User: Here is a starting nanobody (VHH) and its target, a pyridoxamine 5'-phosphate oxidase N-terminal domain-containing protein from Piscirickettsiaceae.

Starting design: QVQLQESGGGLVQAGGSLRLSCAASGNISSIEYMGWYRQAPGKEREFVAAIIGGDRTRYADSVKGRFTISRDNAKNTVYLQMNSLKPEDTAVYYCASALGTYWGQGTQVTVSS

Target: MNQSKPLQSIAKEFHAFMDGFESVILATQNKKMEPEPSYAPVLRQGRHFYVFVSELSAHTFNLMESEPAGMLFIEPEGEANHLFARKRATLKASSRHVPRTDDDWEKILDRMETKFGDIITMLRKLEDFHLFELTPRSAGYVRGFAQAYRIEGEHLDEVTHLREGGHGQSRMKAS

How does the binder sit?

Advisor: All structures and binding outcomes here come from computation, not measurement. Residues are numbered sequentially along each chain, not by an antibody scheme.

Y33 in CDR1 lies against target L56, S57, A58 and F61. In CDR2, I52 also touches target F61, while R58 forms salt bridges with target E55 and E127. A98 in CDR3 meets target L56.

The framework participates too. Its Y37 rests on target L56 and L126 and hydrogen-bonds to D128, and its F47 covers target E127 and D128. Binder E44 pairs with target K125, and binder R45 and W103 contact target M122.

User: What does Y33F do?

Advisor: It is expected to reduce affinity sharply. The CDR1 tyrosine lies across target L56, S57, A58 and F61, whereas the phenylalanine candidate has no reliable placement. Only a hydroxyl is removed, and the contacts don't explain so large an effect.

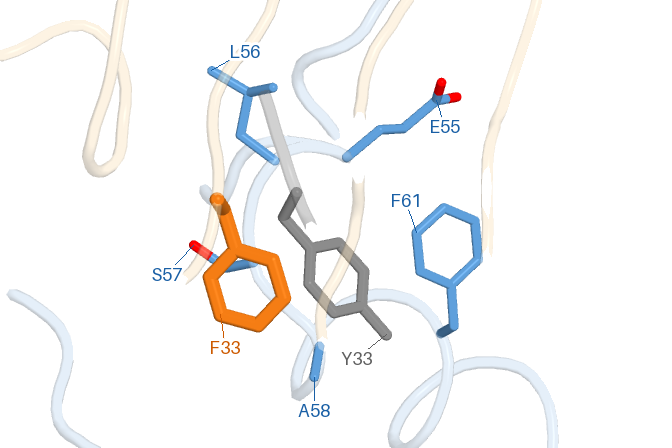
Y33F beside target L56, S57, A58 and F61, with the old side chain gray, the new one orange and target residues blue. Here and below, any dashes link polar atoms that lie close in one sampled model; the description keeps to bonds found in a majority of the models.

User: And Y33F/G53R?

Advisor: This candidate is predicted to bind more weakly than the starting design. Binder F33 keeps the tyrosine's contacts, and R53 in CDR2 forms a salt bridge with target E36, where glycine had no stable contact. That favorable charge pairing is not enough to put the combination ahead.

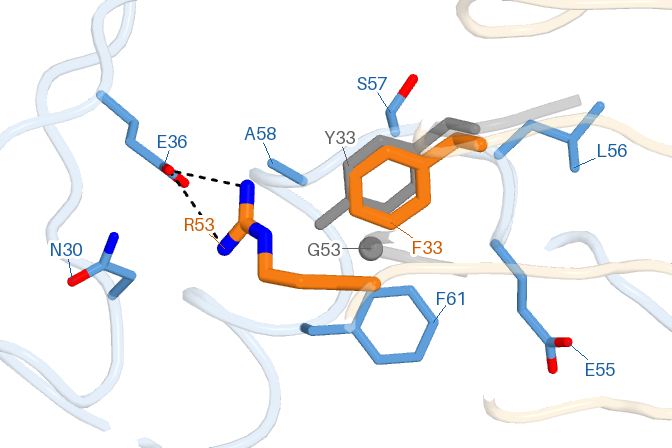
Y33F/G53R with target E36, L56, S57, A58 and F61.

User: What about G53R alone?

Advisor: Much weaker binding is predicted. Swapping the contact-free glycine for arginine leaves no dependable pose. The added charge is near target K31 in the starting arrangement, so repulsion is conceivable, though the previous candidate accommodates the same arginine.

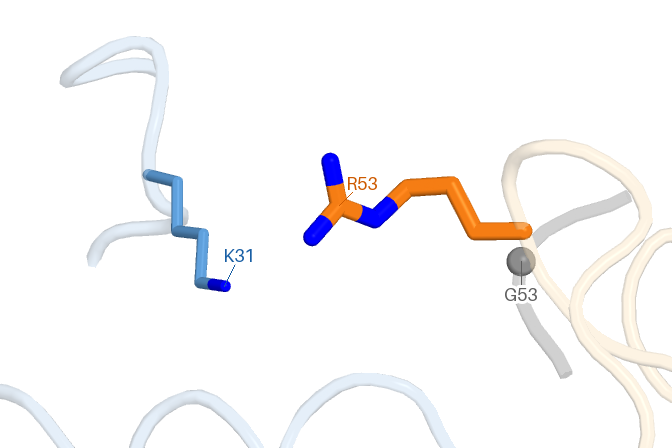
G53R laid onto the earlier design's pose, with target K31.

User: How does Y33F/I52L fare?

Advisor: The pair is expected to reduce affinity greatly. Both original residues touch target F61, and the replacements are similarly hydrophobic, yet the candidate finds no convincing placement. Y33F alone behaves likewise, so this says little about leucine.

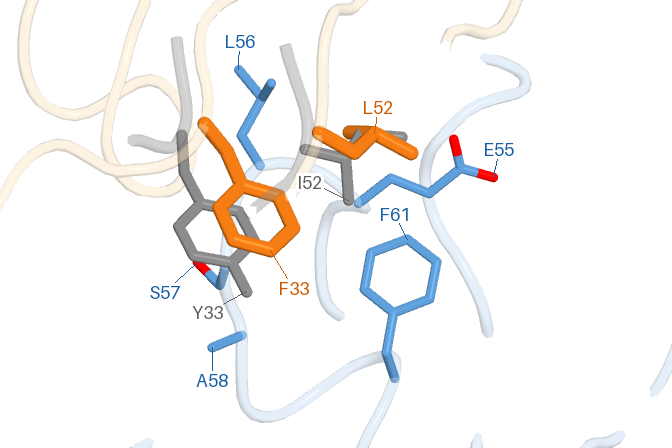
Y33F/I52L with target L56, S57, A58 and F61.

User: What happens with G100P?

Advisor: It is expected to enhance affinity, and it becomes the working design. The CDR3 glycine has no lasting contact, but proline nestles against target I119 and L123 on a helix. Binder L99 also gains contacts with target L56 and F129, and binder I52 with target E55. Proline probably supplies a compact nonpolar surface while stiffening the loop in a useful shape.

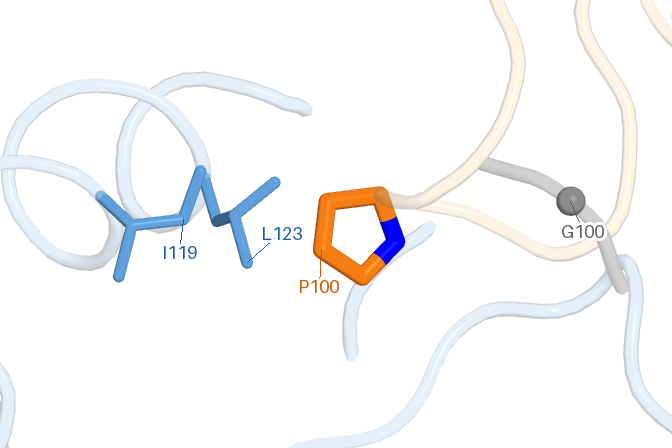
G100P with target I119 and L123, the old binder laid onto the new pose.

User: Building on that, what does G35A/R58S do?

Advisor: The candidate is predicted to bind far more weakly, and its position on the target is uncertain. Binder G35 in CDR1 only grazes target L56, perhaps leaving little room for a methyl group. Serine cannot reproduce binder R58's salt bridges with target E55 and E127. Either change could be responsible.

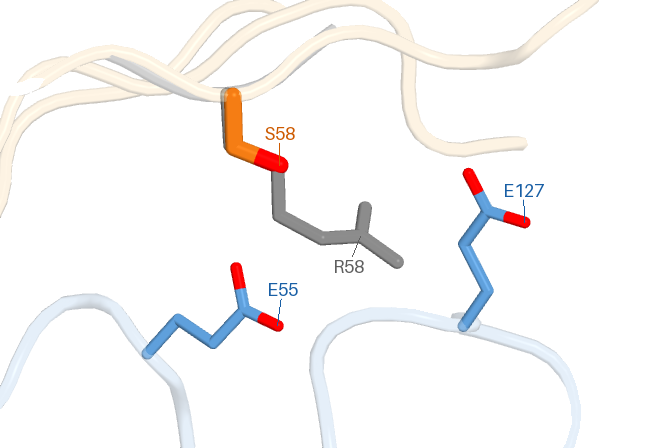
R58S laid onto the earlier design's pose, with target E55 and E127.

User: And P100Y?

Advisor: It is expected to reduce affinity relative to the working design. Tyrosine keeps target L123 and reaches F129 but gives up I119. Binder L99 loses target L56, binder W103 loses target M122, and binder R58 loses its bridge to target E127. The larger ring, without proline's backbone constraint, seems to unsettle the surrounding fit.

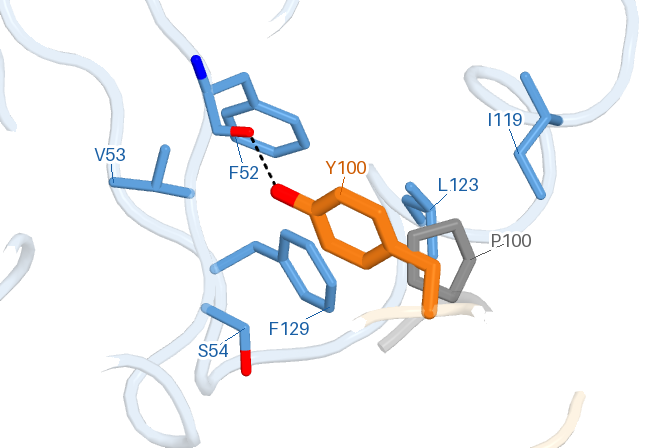
P100Y with target I119, L123 and F129.

User: What is the outcome for Y33E/R58V?

Advisor: Predicted binding is much weaker. Binder E33 hydrogen-bonds to target S57 but abandons the ring's contacts with L56, A58 and F61. Binder V58 touches target F61, without arginine's salt bridges. Other contacts shift: binder A50 and I52 gain target L56 while binder L99 loses it. The new contacts apparently cannot replace both an aromatic surface and a positive charge.

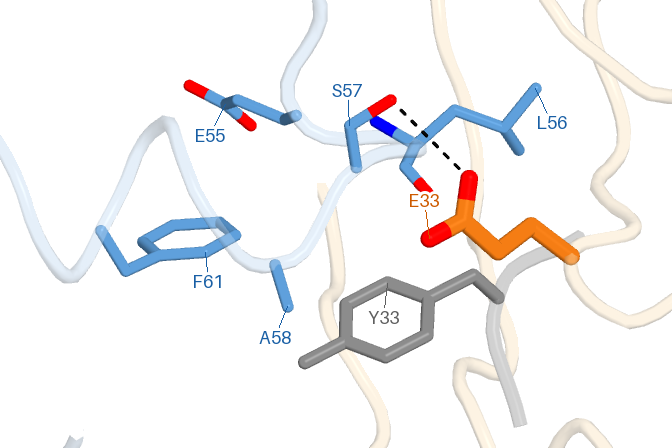
Y33E with target L56, S57, A58 and F61.

User: How about I52L/G53R?

Advisor: This candidate is predicted to bind more tightly, so it is the new working design, with P100 retained. Binder L52 keeps target F61 and lets go of E55, while binder R53 adds a salt bridge to target E36. Both changes appeared earlier in candidates predicted to bind more weakly, suggesting that their value depends on each other or on P100.

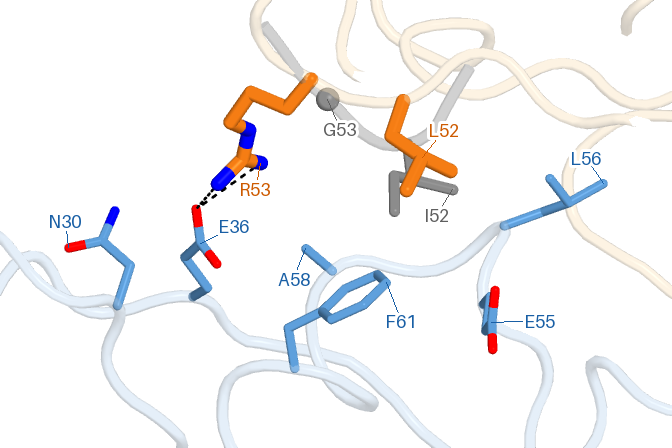
I52L/G53R with target E36, E55 and F61.

User: What does A50W/Y59H do to that design?

Advisor: It is expected to reduce affinity severely, and no clear pose emerges. In CDR2, A50 only brushes target L56 and Y59 makes no regular contact. Tryptophan may be too bulky beside that leucine, but its effect cannot be separated from the histidine's.

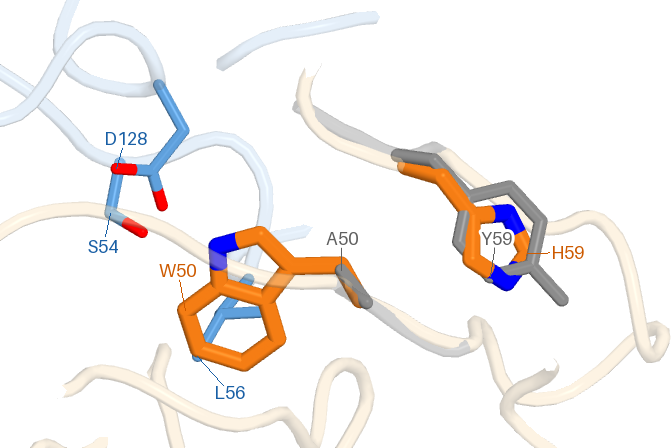
A50W/Y59H laid onto the earlier design's pose, with target S54, L56 and D128.

User: And Y33F in the current working design?

Advisor: Affinity is expected to stay about the same, and Y33 is kept. Phenylalanine preserves the contacts with target L56, A58 and F61 and adds S57. Here the ring appears sufficient without the hydroxyl, although the same change is predicted to weaken the starting design's binding greatly.

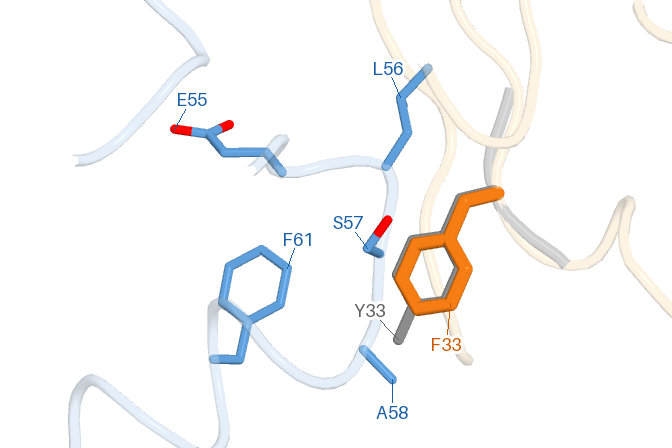
Y33F with target L56, S57, A58 and F61.

User: What about A50K?

Advisor: The lysine candidate is predicted to bind far more weakly. Alanine sits at the fringe of target L56, and replacing it leaves no trustworthy pose. Although acidic target residues are nearby, a long charged chain may not fit beside that leucine. Together with the tryptophan candidate, this suggests limited room.

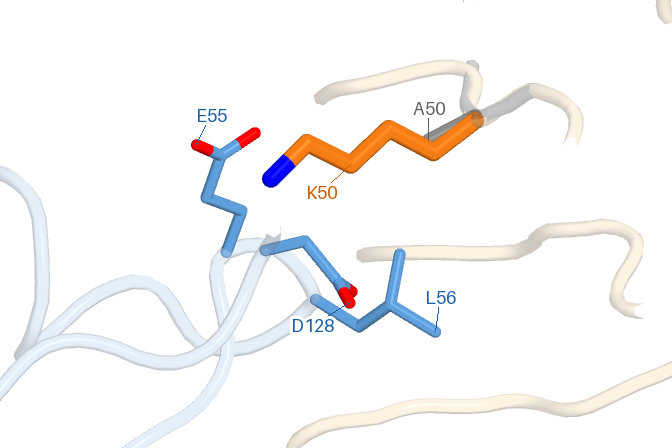
A50K laid onto the earlier design's pose, with target E55, L56 and D128.

User: How does S97R compare?

Advisor: Weaker binding is predicted. At this CDR3 position, serine and arginine both make only glancing contact with target L56. Arginine brings bulk and charge without finding a partner on the target, though the contacts show no definite cause.

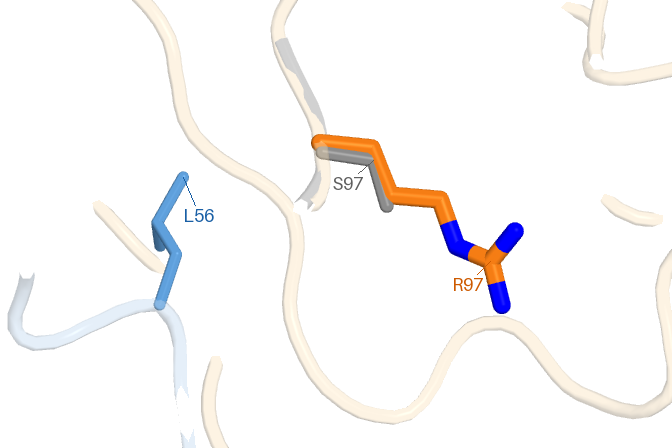
S97R with target L56.

User: What follows from D55G?

Advisor: It is expected to reduce affinity substantially, leaving the placement unresolved. Binder D55 in CDR2 has no consistent target contact, so no lost interaction explains this. Glycine's flexibility might disturb the loop that presents binder L52 and R53.

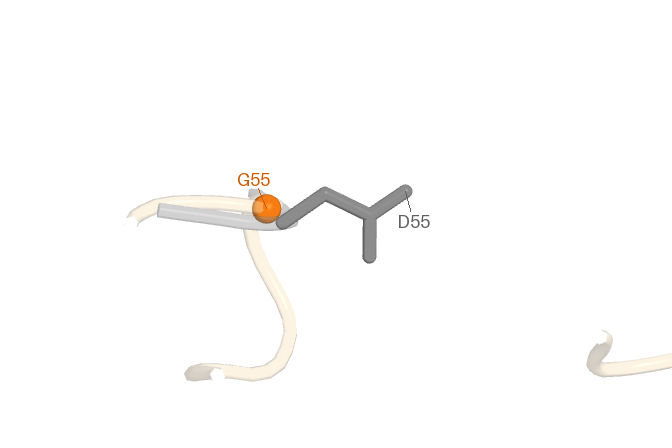
D55G laid onto the earlier design's pose, with no target residue close enough to draw.

User: And R53H?

Advisor: That candidate is predicted to bind more weakly. Arginine's salt bridge to target E36 disappears, and histidine holds no steady contact in its place. Being shorter and mostly uncharged, it is probably a poor partner for the glutamate. This single change supports a contribution from R53 in the working design.

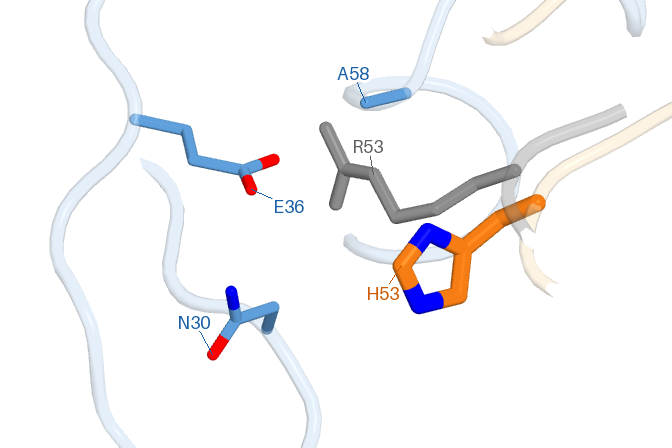
R53H with target N30, E36 and A58.

User: What does G35K/S97A do?

Advisor: The pair is expected to reduce affinity drastically. Both original residues lightly touch target L56, and the candidate has no well-defined pose. Crowding by lysine is plausible, but binder position 35 is never changed alone, so the alanine may contribute.

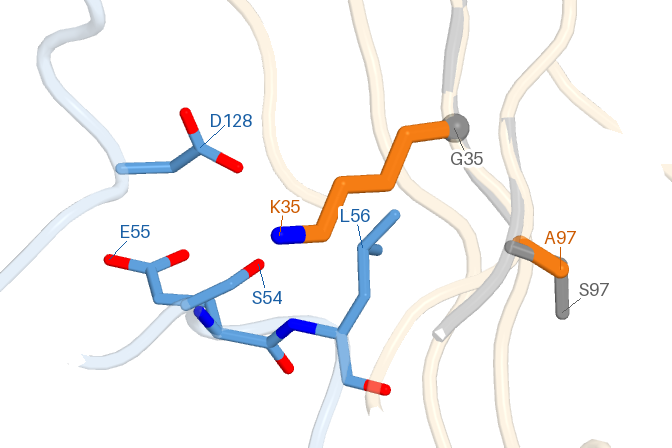
G35K/S97A laid onto the earlier design's pose, with target S54, E55, L56 and D128.

User: How about M34W/R58N?

Advisor: It is predicted to bind much more weakly, again without a credible placement. Binder M34 in CDR1 scarcely contacts target L56, and tryptophan could strain the nanobody's own packing. Asparagine removes the charge that pairs binder R58 with target E55. Their effects cannot be told apart.

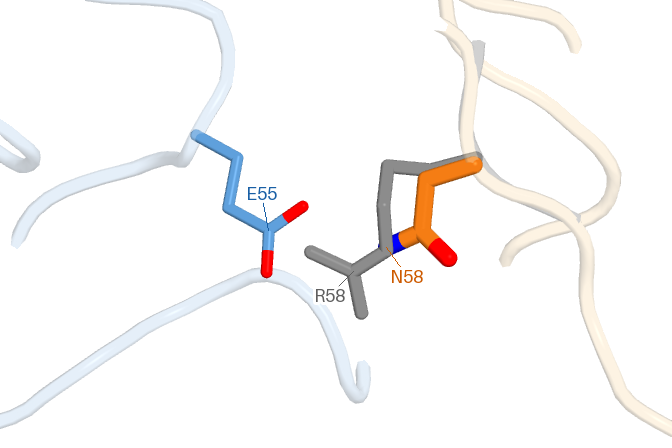
R58N laid onto the earlier design's pose, with target E55.

User: Which design is best overall?

Advisor: The one carrying I52L/G53R/G100P. It is predicted to bind much more tightly than the starting design, and its interface is modelled with confidence.

Final design: QVQLQESGGGLVQAGGSLRLSCAASGNISSIEYMGWYRQAPGKEREFVAAILRGDRTRYADSVKGRFTISRDNAKNTVYLQMNSLKPEDTAVYYCASALPTYWGQGTQVTVSS

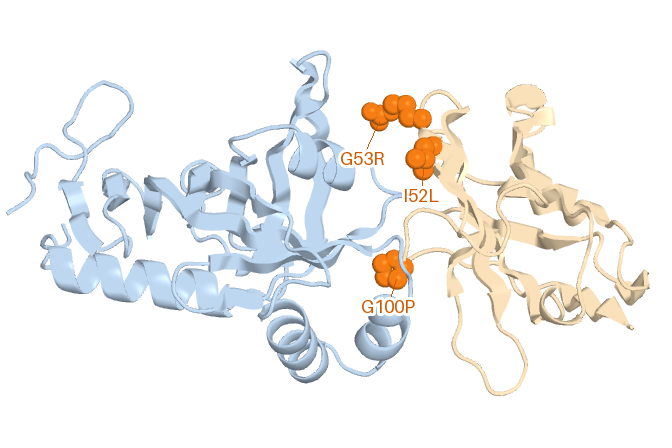
The whole final complex, with the target pale blue, the binder pale orange and the side chains that differ from the start as orange spheres.

User: What does this target want from a binder?

Advisor: The predictions favor nonpolar coverage around target L56, with positive charges for nearby glutamates. Binder position 33 suits an aromatic ring against target L56, A58 and F61, and L52 adds hydrophobic contact with F61. In CDR3, L99 covers target L56 and F129, while proline at 100 suits target I119 and L123 better than glycine or tyrosine.

Arginine is favored at binder position 53 for target E36, at least alongside L52 and P100. Binder R58, paired with target E55, also looks worth keeping, though it is only ever replaced together with another residue.

The framework completes the modelled interface: binder Y37 hydrogen-bonds to target D128, F47 lies on target E127 and D128, E44 meets target K125, and W103 covers target M122 and L126. These positions are never varied, so their preferences are unknown.

The predictions discourage large or charged side chains at binder positions 50 and 97, anything bigger than glycine at 35 on weaker evidence, and glycine in place of binder D55. Residues with little or no target contact still appear to matter, and a change is best judged within the design that will carry it.